Client: How does a small protein grip a surface crowded with positive charge? My target is 2-amino-4-hydroxy-6-hydroxymethyldihydropteridine diphosphokinase, and my binder is a 67-residue minibinder.

Target: MFLATTVYLGLGSNLGSRLRNLSAARRRLREKGIRIRRQSRVIETEPWGITDQPRFLNQVVEGEWSGTPRQLLKAAKEVEREGGRTRTRRWGPRVIDVDILLFGDQRIAMGDLVIPHPRITARPFVVQSLEELGLKKSPRSPRLRRDFAATPKRAAR

Starting binder: QDTVKVPPDEQRKIFRVLQKMLREAVKDGDPEGAKELRSLKKDLAKNGNIPKALYRDLMADVKEEEQ

Consultant: The site mixes arginines, which can pair with carboxylates, with nonpolar side chains that prefer shelter from water. Every structure and binding outcome here is a computational prediction rather than a measurement. Each round is compared with the reference, the best design so far.

Client: If E24Q+E32T were the only difference from the start, would binding remain the same?

Consultant: No, it is predicted to decrease. Binder Glu24, in helix 1, forms a salt bridge with target Arg20, while Glu32, in helix 2, rests against target Gln39. The variant cannot be placed reliably. Losing the charge pair may matter, but the substitutions are not separated.

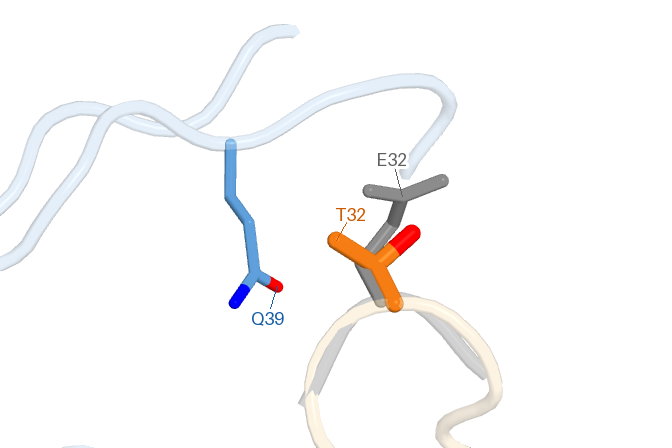
E32T overlaid on the earlier pose near target Gln39, with the old side chain gray, the new one orange and target residues blue. Here and below, any dashes link polar atoms that lie close in one sampled model; the text goes by what most predictions agree on, which may be fewer bonds.

Client: Is R56E expected to enhance or reduce affinity?

Consultant: Neither, so the reference stays. Binder Arg56, in helix 3, sits near the positive target Arg18. Glutamate instead approaches the negative target Glu44, apparently trading one repulsion for another.

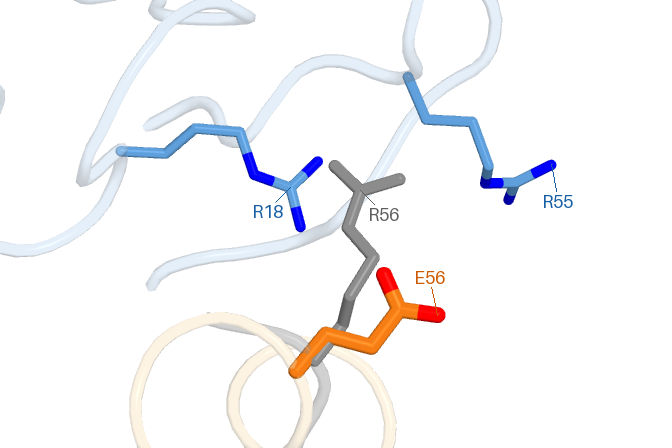
R56E with target Arg18 and Arg55.

Client: After G33D+L37A, does binding go down?

Consultant: Yes, predicted binding falls, and no dependable pose emerges. In binder helix 2, Gly33 grazes target Arg26 and Gln39, while Leu37 makes no lasting contact. Shortening that leucine might weaken the binder's own core.

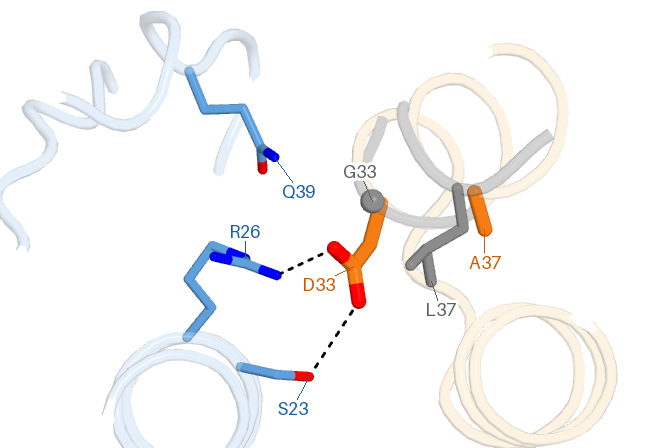
G33D+L37A with target Ser23, Arg26 and Gln39.

Client: Does F15Y+K35A+A53I improve affinity?

Consultant: Yes, predicted affinity improves, and this becomes the reference. In binder helix 3, Ala53 meets only target Glu44, whereas isoleucine also reaches Val42 and Ile43. Binder Glu32 gains contact with target Arg38. Positions 15 and 35, in helices 1 and 2, stay off the interface. Extra nonpolar burial by Ile53 is a plausible cause, though it is not isolated.

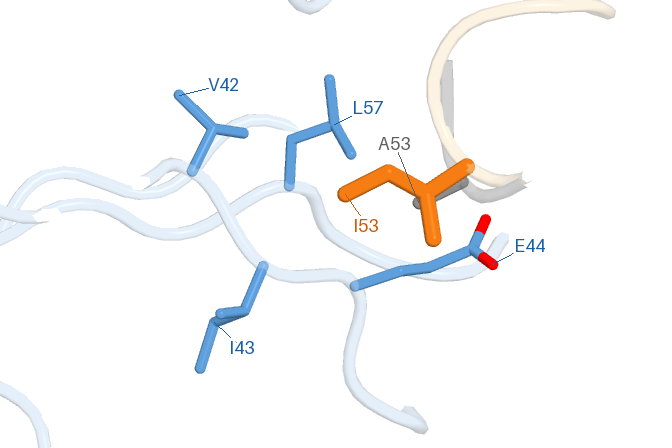
A53I with target Val42, Ile43, Glu44 and Leu57.

Client: Is D61N an upgrade or a downgrade?

Consultant: A sideways move in the predictions, so Asp61 stays. From binder helix 3, it hydrogen-bonds to target Ser17 and pairs with Arg20. Asparagine hydrogen-bonds to both, and binder Asp57 gains a bond to the target Leu19 backbone. These bonds seem to make up for the lost charge.

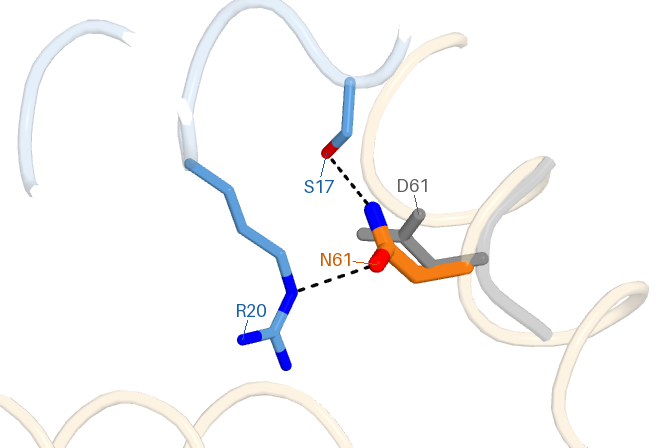
D61N with target Ser17 and Arg20.

Client: Were the binder to carry E32Q, how would it fare?

Consultant: Better, by prediction, and it becomes the reference. Binder Glu32 lies against target Arg38 and Gln39 and hydrogen-bonds to the Gln39 backbone. Glutamine keeps the Gln39 interactions but adds none, so the contacts don't explain the gain. A neutral amide may be easier to bury against this strand.

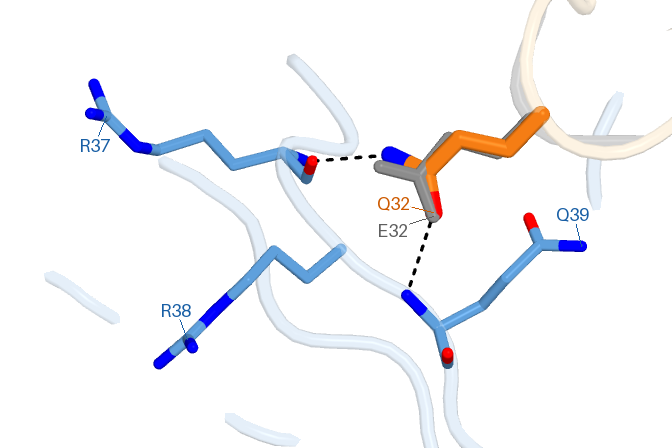
E32Q with target Arg37, Arg38 and Gln39.

Client: With D30S+E64N as the only difference, would binding hold?

Consultant: No, it is predicted to fall sharply, with no trustworthy pose. Binder Asp30, in the loop after helix 1, forms salt bridges with target Arg26 and Arg30, which serine cannot do. Glu64, in helix 3, has no stable contact, making Asp30 the likelier cause.

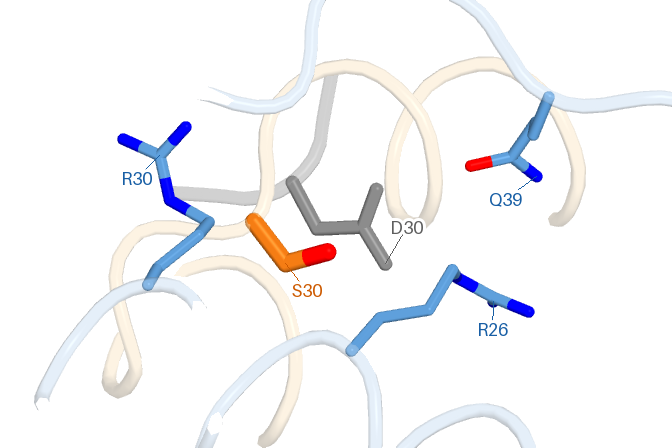
D30S with target Arg26, Arg30 and Gln39.

Client: Is L54F+Y55L expected to be affinity-enhancing or affinity-reducing?

Consultant: Expected to be enhancing, and both substitutions enter the reference. In binder helix 3, Leu54 touches target Leu19, while phenylalanine spans Leu19, Val42 and Leu57. The broad ring probably covers this hydrophobic patch better. Position 55 stays off the target, though it could contribute indirectly.

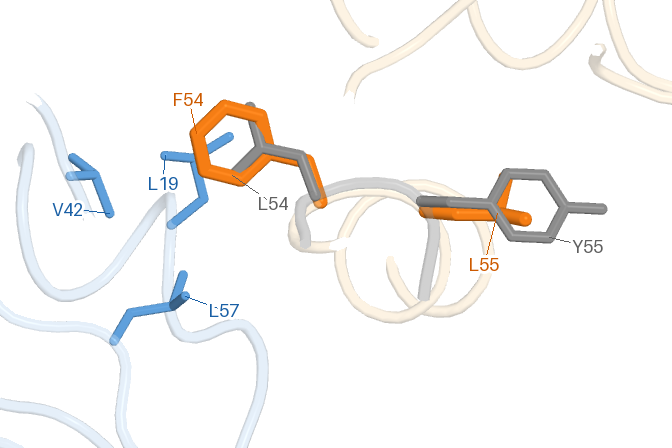
L54F+Y55L with target Leu19, Val42 and Leu57.

Client: Does binding go down after M21L+E36A+R56P?

Consultant: Yes, in the model it does. Binder Met21, in helix 1, lies against target Leu19 and Arg20, but the shorter leucine reaches only Arg20. In helix 2, Ala36 cannot make Glu36's hydrogen bond to target Gln39. Pro56 gives up contact with target Arg18 and may strain helix 3. Binder Gln32 also loses its hold on target Arg38 and the Gln39 backbone. Any of these could contribute.

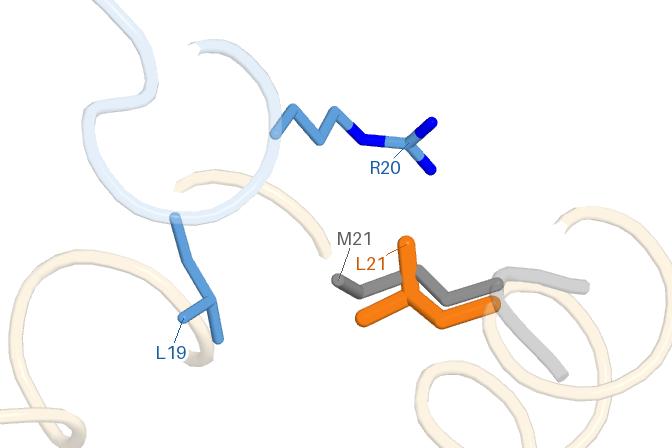
M21L with target Leu19 and Arg20.

Client: Can you tell me whether A60I improves affinity?

Consultant: No, predicted affinity drops steeply, and the binder's placement becomes uncertain. Ala60, in binder helix 3, makes no persistent target contact, so lost contacts are no explanation. I infer that a bulky, branched side chain lacks room there.

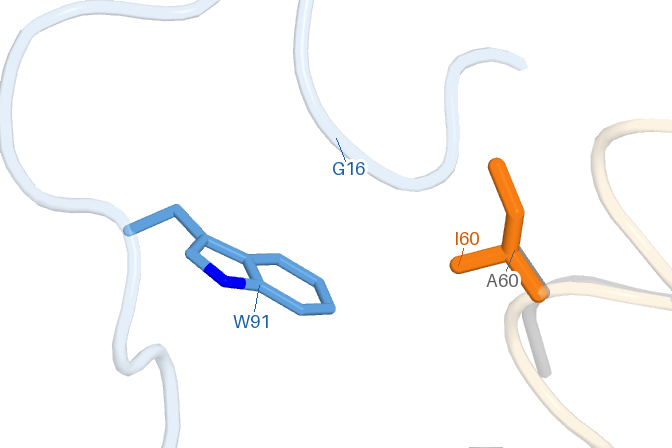
A60I overlaid on the earlier pose, with target Gly16 and Trp91.

Client: For binding, is G33D+D43N+F54L an upgrade or a downgrade?

Consultant: A predicted downgrade. Binder Asp33 gains a salt bridge with target Arg26, but Leu54 keeps only Leu19, giving up Val42 and Leu57. Binder Gln32 loses target Arg38 and its bond to the Arg37 backbone. Position 43, in helix 2, remains uninvolved. The new charge pair apparently cannot offset these losses.

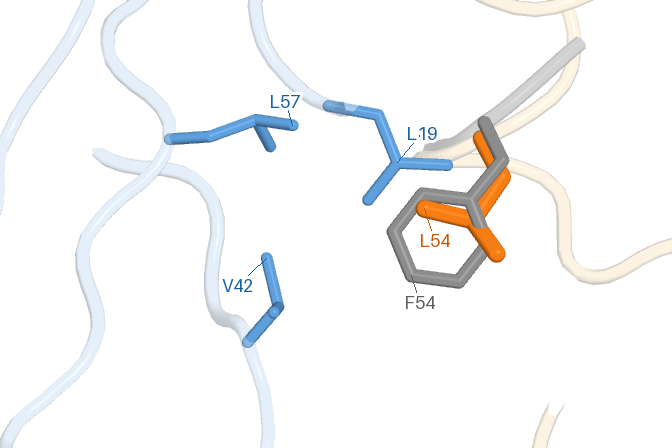
F54L with target Leu19, Val42 and Leu57.

Client: How would M21W+D30M+E64R fare against the reference?

Consultant: Likely far worse, with no credible pose predicted. Methionine at binder position 30 cannot pair with target Arg26 and Arg30, and tryptophan may crowd Met21's place against target Leu19 and Arg20. Position 64 has no contact to lose, but arginine adds positive charge against an already positive target.

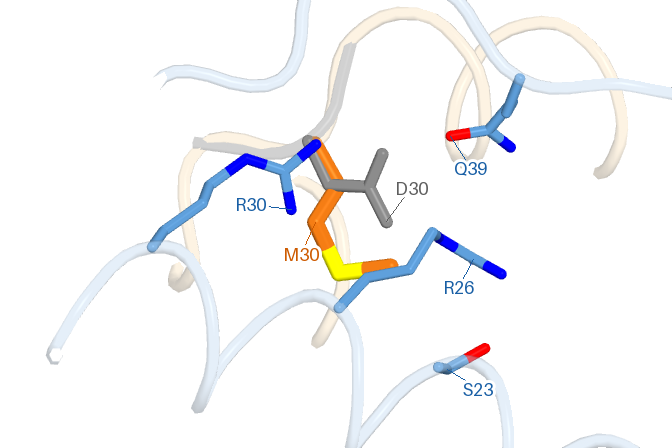
D30M overlaid on the earlier pose, with target Ser23, Arg26, Arg30 and Gln39.

Client: If only R56K+Q67M changed, would binding remain the same?

Consultant: Yes, it is predicted to stay about level, and the reference stands. Binder Lys56 drops arginine's contact with target Arg18 but also escapes its repulsion, which may even out. Position 67, the binder's tail, engages nothing either way.

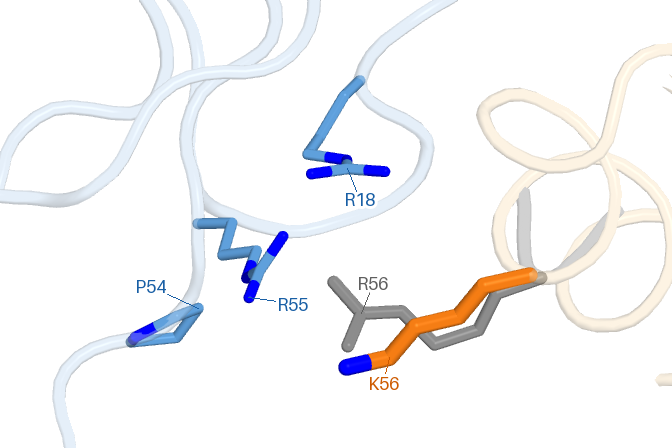
R56K with target Arg18, Pro54 and Arg55.

Client: Should K20W+M21W+D57R enhance or reduce affinity?

Consultant: It is expected to reduce it greatly, leaving no reliable pose. Binder Asp57, in helix 3, binds target Arg18 through both a salt bridge and a backbone hydrogen bond, so arginine would turn attraction into repulsion. In helix 1, Lys20 only brushes target Arg20, and adjacent tryptophans at 20 and 21 could add crowding.

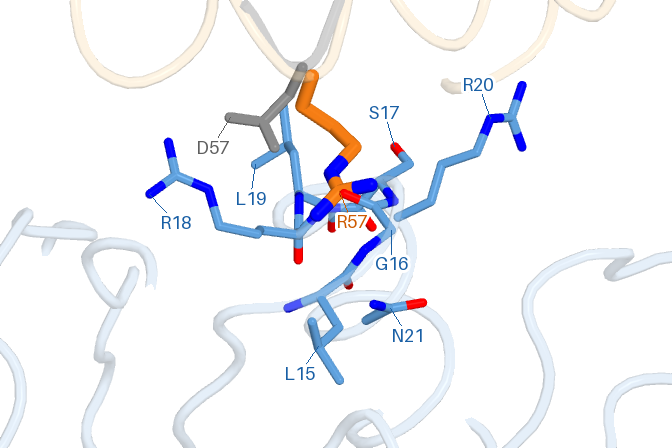
D57R overlaid on the earlier pose, with target Leu15 through Asn21.

Client: After Q32E+E64N+Q67D, does binding go down?

Consultant: Yes, modelled binding declines. Binder Gln32 in this reference hydrogen-bonds to the backbone of target Arg37 and Gln39, but glutamate keeps only the Gln39 bond. An amide can donate to a backbone carbonyl, which a carboxylate cannot. Positions 64 and 67 remain off the target, and the result agrees with E32Q alone.

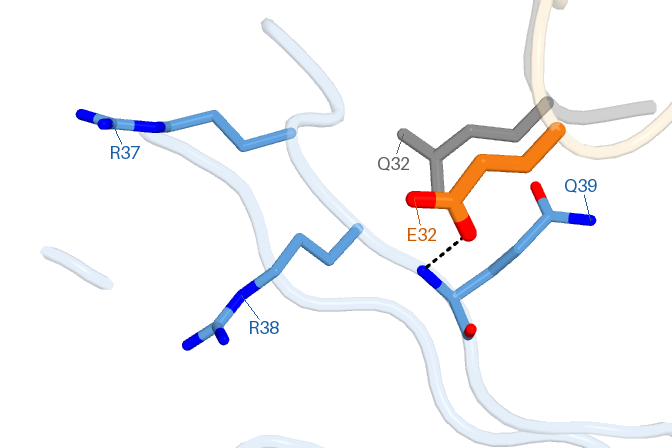
Q32E with target Arg37, Arg38 and Gln39.

Client: Does D28L+E36L+R56K improve affinity?

Consultant: No, computed affinity drops heavily. At the end of binder helix 1, Leu28 still touches target Arg27 but lacks aspartate's salt bridge. Leu36 exchanges the hydrogen bond to target Gln39 for glancing contact with Leu19 and Val42. Binder Asp30 shifts toward target Ser23 and Arg26, Pro31 meets Arg30, and Gln32 loses Arg37 and Arg38. Lys56 again leaves Arg18, but that was tolerated earlier, so the lost acids look more responsible.

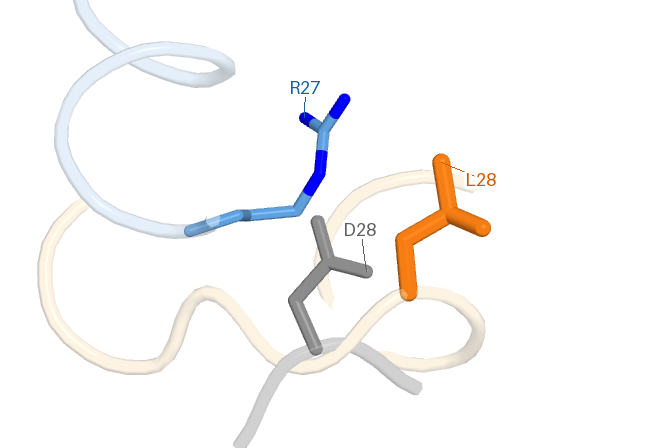
D28L with target Arg27.

Client: Is K20M+A60I an upgrade or a downgrade?

Consultant: A large predicted downgrade, without a settled pose. Binder Lys20 has only its faint contact with target Arg20 to lose. A60I does similar damage alone, so methionine's own effect is unclear.

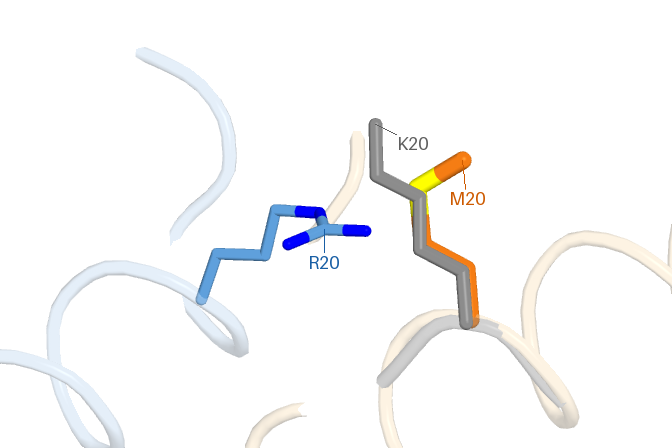
K20M overlaid on the earlier pose, with target Arg20.

Client: Were the binder to carry S39A+A60I, how would it compare?

Consultant: Far worse, by prediction, and again its position is unresolved. Neither binder Ser39, in helix 2, nor Ala60 has a lasting target contact. Isoleucine at 60 is once more the likely cause.

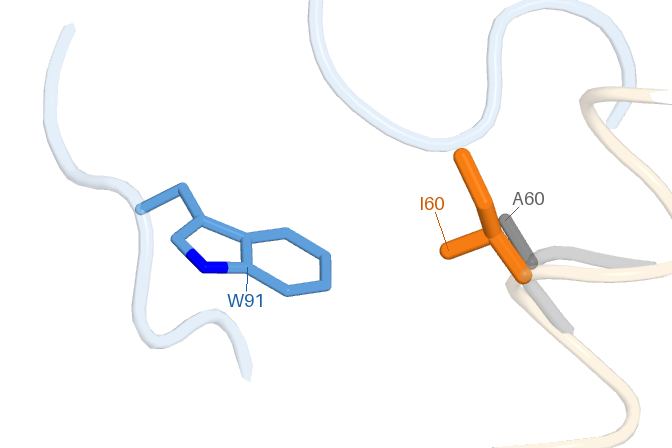
A60I overlaid on the earlier pose, with target Trp91.

Client: Which design comes out best overall?

Consultant: The one carrying F15Y+E32Q+K35A+A53I+L54F+Y55L. It is predicted to bind far better than the start, with a confidently modelled interface.

Final binder: QDTVKVPPDEQRKIYRVLQKMLREAVKDGDPQGAAELRSLKKDLAKNGNIPKIFLRDLMADVKEEEQ

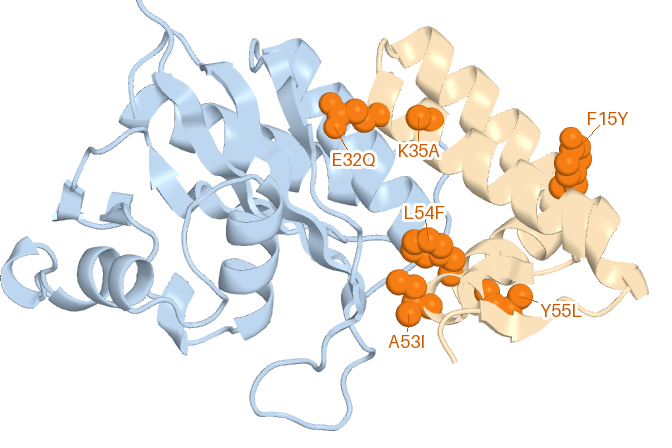
The final complex, with the target pale blue, the binder pale orange and side chains that differ from the start as orange spheres.

Client: So what does this target want from a binder?

Consultant: The predictions favor a hydrophobic center bordered by acids. Binder Phe54 covers target Leu19, Val42 and Leu57, Ile53 lies against Ile43 and Glu44, and Met21 reaches Leu19 and Arg20. Around them, binder Glu24 pairs with target Arg20, Asp28 with Arg27, Asp30 with Arg26 and Arg30, and Asp57 with Arg18. Most of this evidence comes from combined substitutions, so individual contributions remain inferences.

Acid is not favored everywhere. Binder position 32 does better with glutamine against the target's strand backbone, and 61 accepts aspartate or asparagine. Binder Glu36 supplies a hydrogen bond to target Gln39, while 56 tolerates either charge. The predictions argue against stripping or reversing the acids at 24, 28, 30 and 57, shrinking Phe54, putting tryptophan at 21, or replacing the small Ala60 with a bulky residue such as isoleucine.